# Tuning an antibody Fv against a four-helix bundle protein

The target is a four-helix bundle protein, or possibly one domain of it: MEKIMKIKSYKDLNIWKRSIVVVKDIYKITKNFPKEEIYGLTSQLRKSAVSIPSNIAEGFARFYNKEYRKFLFISLGSCAELSTQIIIALRLGYLESKEADRLLNKIDEISKMTMSLIKRLNILSND

The starting antibody Fv pairs these VH and VL chains: VH: EVQLVESGGGLIQPGGSLRLSCAASGLTFSSNDMSWVRQAPGKGLEWVSVIDDDGSTYYADSVKGRFTISRDNSKNTLYLQMNSLRAEDTAVYYCARGYLIFVSWGQGTLVTVSS VL: DIQMTQSPSSLSASVGDRVTITCQASQDINGFVNWYQQKPGKAPKLLIYDADNLKTGVPSRFSGSGSGTDFTFTISSLQPEDIATYYCQQGEPLPATFGQGTRLEIK

Numbering runs sequentially along each chain rather than following an antibody scheme. Antibody residues are marked VH or VL, and unmarked residues belong to the target. All structures and binding outcomes here are predictions from modeled interfaces, not measurements.

The site centers on the target's C-terminal helix, where positively charged Lys119 and Arg120 lie among hydrophobic Met113, Ile123 and Leu124. An N-terminal stretch that includes Lys6, Ile7 and Asn14 completes it. At the start, VH covers Lys119 and the end of the helix, while VL reaches from the helix to the N-terminal stretch. Each variant is made from the best design so far, called the parent sequence, and compared with it.

## 1. VH D52N

The prediction for VH D52N is a large setback. In CDR-H2, VH Asp52 lies against Lys119 and forms a salt bridge with it. Asparagine has a similar shape but no charge, and the variant cannot be placed reliably on the target. Without trustworthy new contacts, it is unclear whether the lost charge or the new amide is responsible. The parent sequence stays.

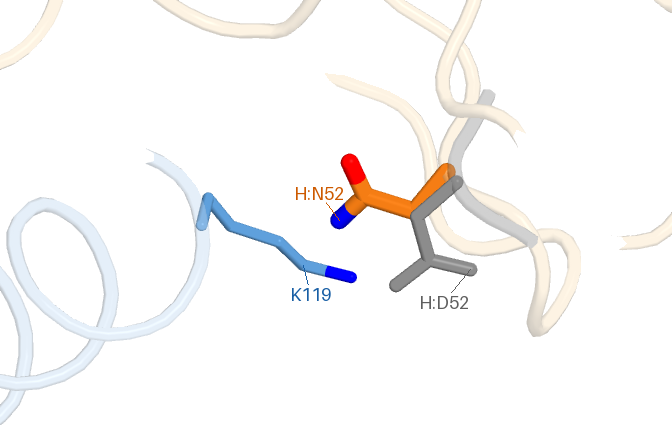
VH D52N beside Lys119, with the old side chain in gray, the new one in orange and the target in blue. Each close-up shows one of several predicted models, with close polar atoms joined by dashes; the description keeps to bonds found in a majority of the models.

## 2. VH Y99R, VL P93R and VL L94R

According to the prediction, the variant with VH Y99R, VL P93R and VL L94R binds far worse than the parent sequence. VH Tyr99 in CDR-H3 rests on Lys119, while VL Pro93 and VL Leu94 in CDR-L3 only graze Ser116. The variant yields no dependable complex. Its arginines may be repelled by an already positive helix, though no single change can be blamed. None is kept.

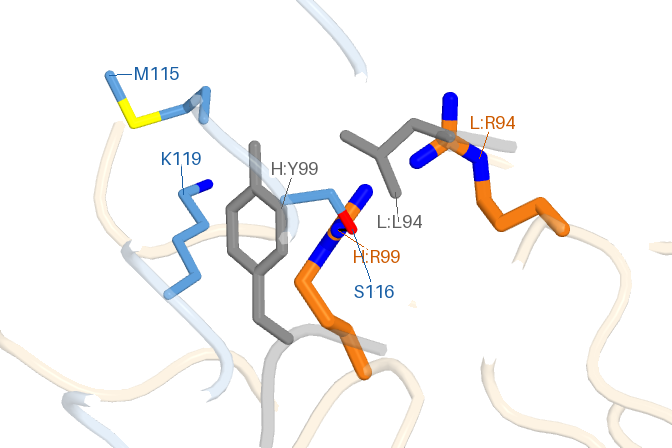
VH Y99R and VL L94R with Met115, Ser116 and Lys119.

## 3. VL F32A

VL F32A is expected to make the Fv a weaker binder than the parent sequence. The ring of VL Phe32 in CDR-L1 lies against Met5, Ile7 and Arg120, spanning both parts of the site. Alanine is probably too short to reach them, although the variant's binding geometry is uncertain. The phenylalanine remains.

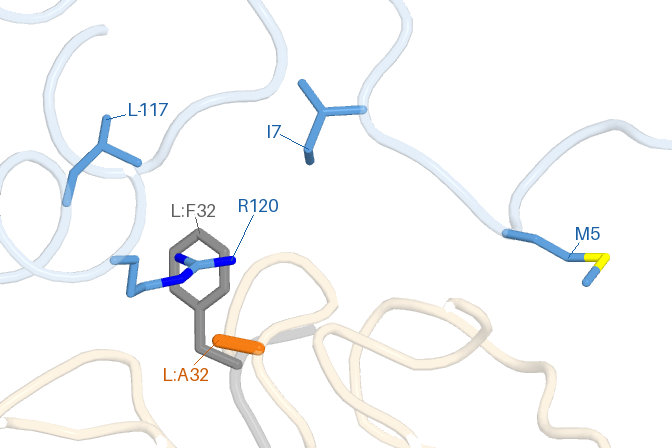
VL F32A with Met5, Ile7, Leu117 and Arg120.

## 4. VH N32A, VL F32I and VL D52G

Swapped into the parent sequence, VH N32A, VL F32I and VL D52G severely impair predicted binding. VH Asn32 in CDR-H1 only brushes Ile123, as VL Asp52 in CDR-L2 does Lys6. VL Phe32 has the most contact to lose, and branched isoleucine may be a poor substitute for its flat ring. However, the changes are not separated and no reliable arrangement emerges. All are dropped.

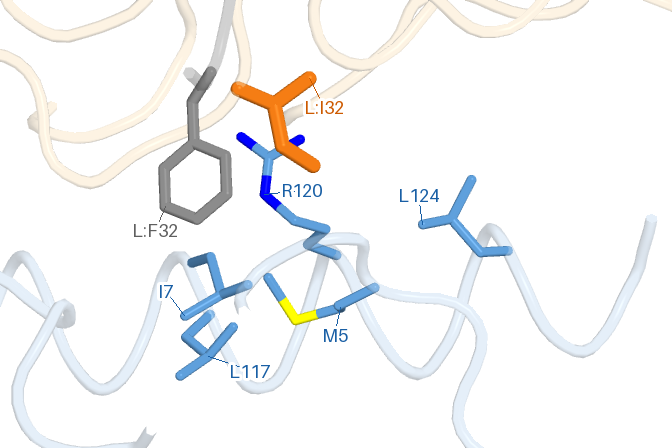
VL F32I, laid onto the earlier design's pose, with Met5, Ile7, Leu117, Arg120 and Leu124.

## 5. VL L94T

Against the parent sequence, VL L94T is predicted to leave the Fv a poorer binder. Threonine is smaller and more polar than leucine, and the variant's position on the target is unresolved. The faint contact between VL Leu94 and Ser116 does not explain the loss. The leucine stays.

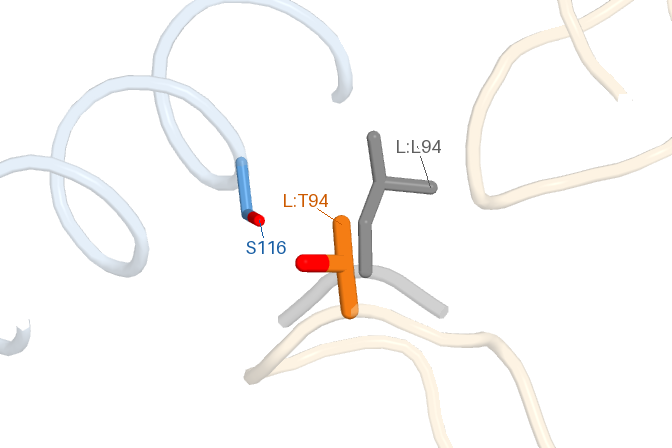
VL L94T beside Ser116.

## 6. VL P93I

For VL P93I, the computed result is an improvement. VL Pro93 hardly reaches Ser116, whereas VL Ile93 settles against Lys112 and Met113. The methionine and the hydrocarbon stem of the lysine both suit a nonpolar partner, so this added packing plausibly accounts for the gain. The variant becomes the parent sequence.

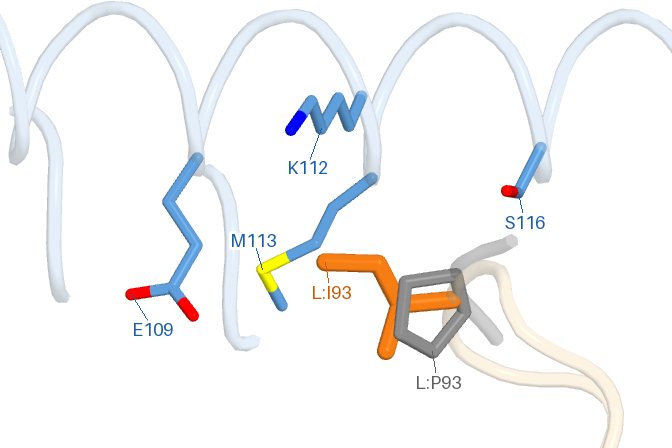
VL P93I with Glu109, Lys112, Met113 and Ser116.

## 7. VH L100V

According to the prediction, the VH L100V variant binds far better than the parent sequence. In CDR-H3, VH Leu100 lies against Ser116. VH Val100 keeps that contact and also meets Arg120. Because the shorter residue reaches more of the target, it may let the loop sit more snugly against the helix, though the contacts alone hardly explain so large a gain. The change is carried forward.

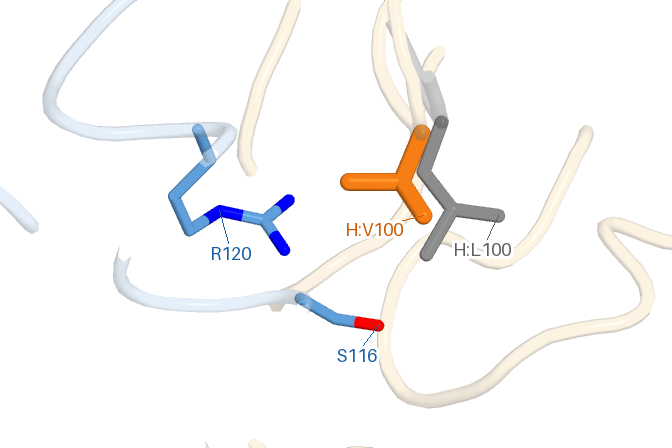
VH L100V with Ser116 and Arg120.

## 8. VH R97W, VH I101M and VL F32N

Together, VH R97W, VH I101M and VL F32N are expected to leave binding about as strong as in the parent sequence. In CDR-H3, VH Trp97 touches Ile123 as the arginine does, while VH Met101 trades the isoleucine's contacts with Arg120 and Ile123 for Leu124. VL Asn32 gives up Ile7 but stays against Arg120 and adds a hydrogen bond to it.

Arg120 also switches its salt bridge from VL Asp50 to VL Glu92. Gains and losses may cancel, and the parent sequence is retained.

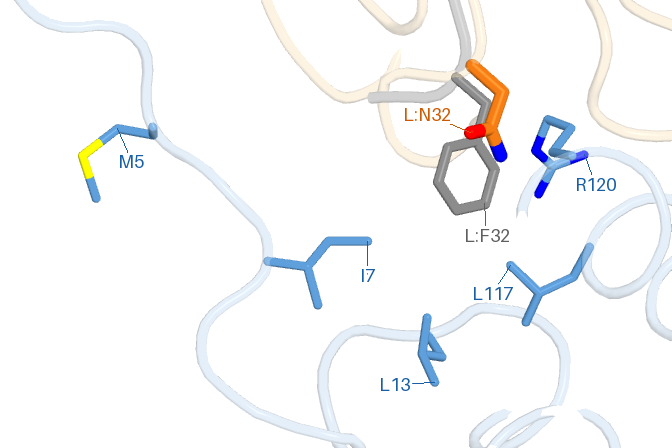
VL F32N with Met5, Ile7, Leu13, Leu117 and Arg120.

## 9. VH I101L, VL N30D and VL E92Q

Against the parent sequence, VH I101L, VL N30D and VL E92Q are predicted to give a better binder. VH Leu101 keeps Ile123 and exchanges Arg120 for Leu124, a natural hydrophobic partner. In CDR-L1, VL Asp30 loses the asparagine's hydrogen bond to the Asp12 backbone. It preserves the packing on Asn14 and the hydrogen bonds to that residue's backbone and side chain, and it now lies against Ile7 and Leu13 too. In CDR-L3, VL Gln92 stays on Met113 but no longer bonds to Asn14.

Nearby, VL Asp28 gains packing against Asn14 and a salt bridge with Lys17. A better seated CDR-L1 may contribute, but the credit belongs to the set, which enters the parent sequence whole.

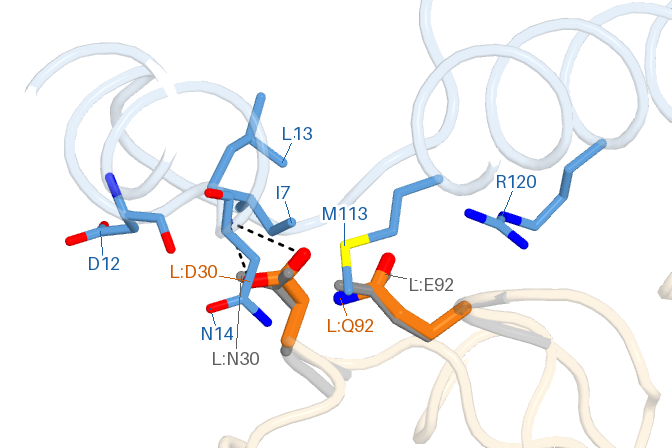
VL N30D and VL E92Q with Ile7, Asp12, Leu13, Asn14, Met113 and Arg120.

## 10. VH G98R

Introduced into the parent sequence, VH G98R weakens modeled binding. VH Gly98 in CDR-H3 only skims Ile123. The arginine presses against that residue and donates a hydrogen bond to the Asn122 backbone, but VH Leu101 loses Leu124 and VL Asn53 loses its hydrogen bond to Lys6. The added bulk may disturb the loop's packing by more than the new contacts repay. The glycine is kept.

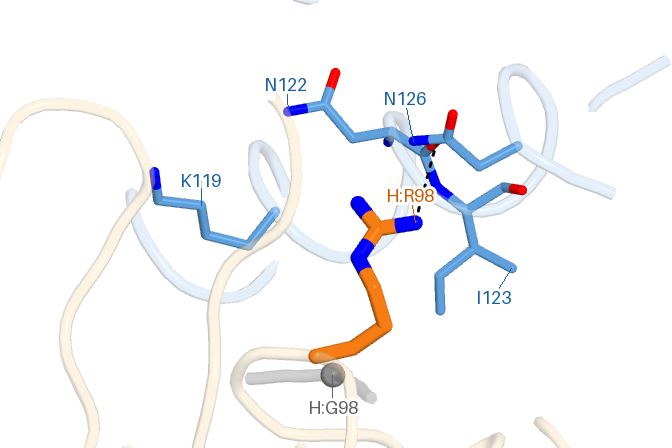
VH G98R with Lys119, Asn122, Ile123 and Asn126.

## 11. VH Y99P, VL D30E and VL F32G

VH Y99P, VL D30E and VL F32G add up to a large predicted setback. In the parent sequence, VH Tyr99 covers Ser116 and Lys119, VL Asp30 bonds to Asn14 beside Ile7 and Leu13, and VL Phe32 meets Ile7, Leu117 and Arg120. The variant has no credible placement. Removing both rings, altering backbone flexibility and lengthening a hydrogen-bonding side chain could each contribute. The set is discarded.

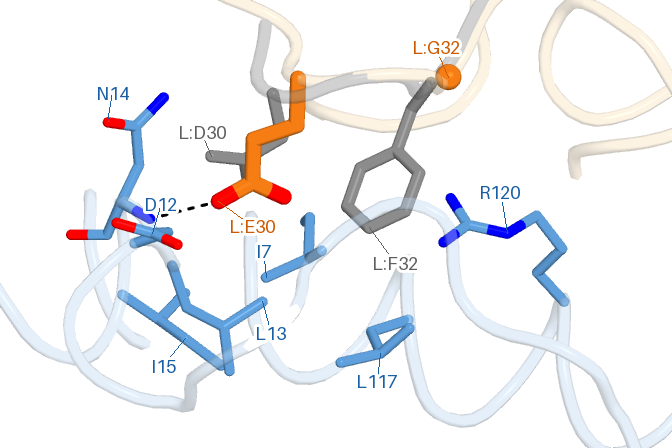
VL D30E and VL F32G with Ile7, Leu13, Asn14, Leu117 and Arg120.

## 12. VL Y49F

According to the prediction, the VL Y49F variant binds much like the parent sequence. Either ring at this framework position rests on Leu124, which suggests that the hydroxyl matters little. Elsewhere, VH Val100 picks up a contact with Arg120 that the current parent sequence lacks, while the VL Asn53 hydrogen bond to Lys6 disappears. The tyrosine stays.

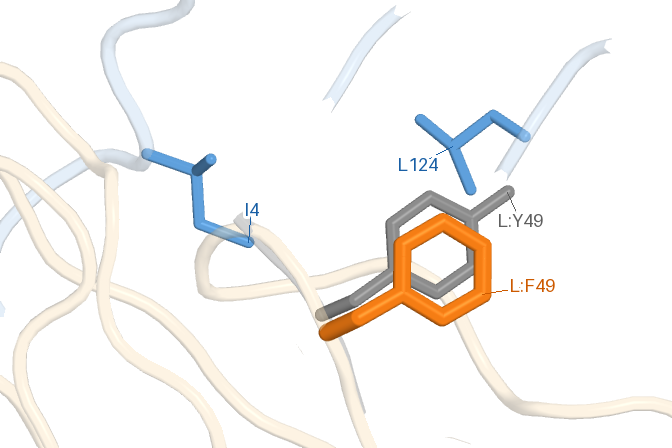
VL Y49F with Ile4 and Leu124.

## 13. VL I93V

VL I93V is expected to leave the Fv about as strong a binder as the parent sequence. Valine is shorter by a carbon yet still reaches Lys112 and Met113, so either branched side chain appears to serve. VL Asn53 loses its bond to Lys6 at no evident cost. The isoleucine is retained.

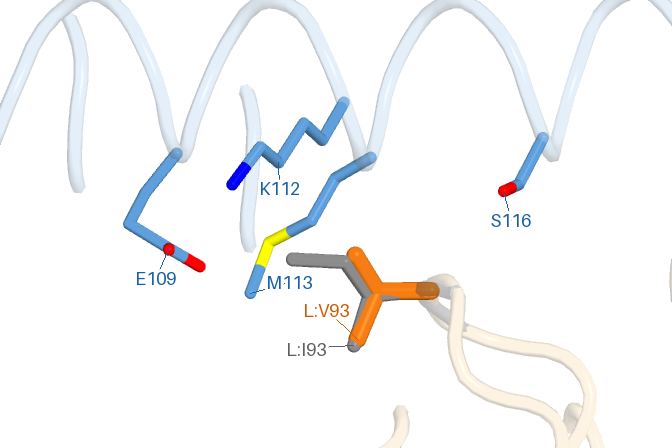
VL I93V with Glu109, Lys112, Met113 and Ser116.

## 14. VH D52A

Swapped into the parent sequence, VH D52A makes little difference to predicted binding. Alanine gives up the salt bridge and scarcely contacts Lys119, but VH Asp33 and VH Asp53 still pair with that lysine and may suffice. The bridge is therefore dispensable in this background. The large loss with VH D52N could reflect the amide itself or the earlier parent sequence, and the contacts do not settle which. The change is not adopted.

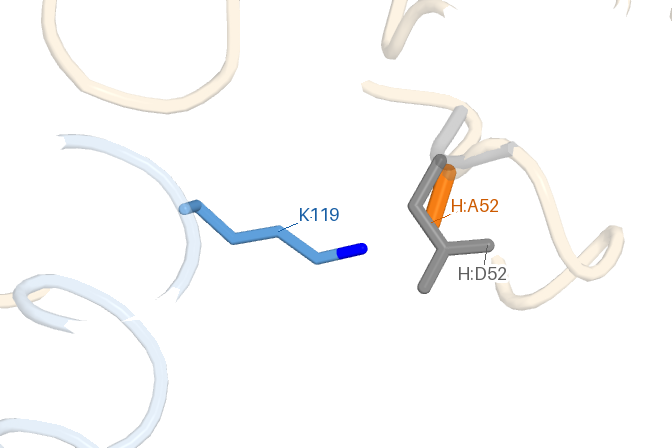
VH D52A beside Lys119.

## 15. VL D52E

Against the parent sequence, VL D52E is predicted to leave binding essentially unchanged. VL Asp52 by now forms a salt bridge with Lys6. The longer glutamate simply lies against that lysine, and the hydrogen bond from VL Asn53 is also lost. Polar pairing with this loop residue thus seems to add little. The parent sequence stays.

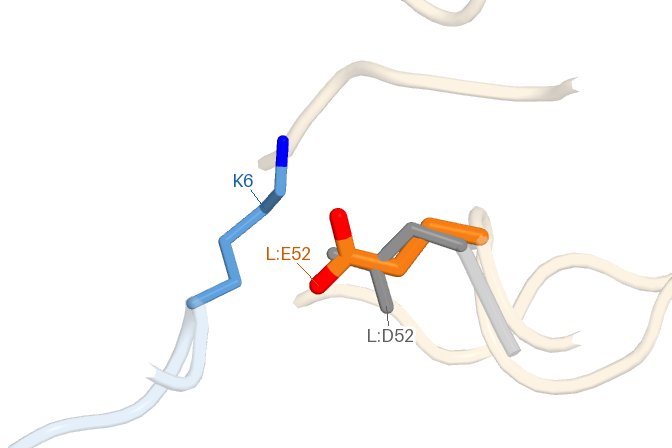
VL D52E beside Lys6.

## The resulting design

The best design overall is variant 9: VH: EVQLVESGGGLIQPGGSLRLSCAASGLTFSSNDMSWVRQAPGKGLEWVSVIDDDGSTYYADSVKGRFTISRDNSKNTLYLQMNSLRAEDTAVYYCARGYVLFVSWGQGTLVTVSS VL: DIQMTQSPSSLSASVGDRVTITCQASQDIDGFVNWYQQKPGKAPKLLIYDADNLKTGVPSRFSGSGSGTDFTFTISSLQPEDIATYYCQQGQILPATFGQGTRLEIK

It carries VH L100V, VH I101L, VL N30D, VL E92Q and VL P93I. Its interface is modeled with confidence, and it is predicted to bind far better than the starting Fv.

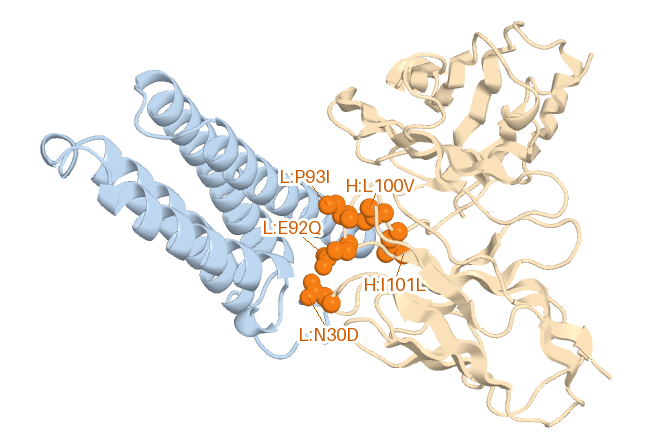
The whole final complex, with the target in pale blue, the Fv in pale orange and the side chains that differ from the start as orange spheres.

## What this target wants from a binder

The predictions favor compact hydrophobic side chains along the C-terminal helix. The clearest evidence supports VH Val100 at Ser116 and isoleucine or valine at VL position 93 against Lys112 and Met113. VH Leu101, VH Val103 and an aromatic ring at VL position 49 cover the Ile123 and Leu124 patch.

Around this packing, the favored design meets positive charges with acids. VH Asp33, VH Asp52 and VH Asp53 surround Lys119, VL Asp50 pairs with Arg120, and VL Asp28 pairs with Lys17. Some salt bridges are expendable, including those from VH Asp52 to Lys119 and from VL Asp52 to Lys6. In CDR-L1, VL Asp30 supplies a short hydrogen-bonding side chain for Asn14, and VL Phe32 spans Ile7 and Arg120. Among replacements for that ring, only asparagine is tolerated, and it is tested only alongside other changes.

The predictions argue against VL Ala32, VL Thr94, VH Asn52 and VH Arg98, and against adding several arginines facing the positive helix. Overall, they favor a close fit to the helix over added bulk or positive charge.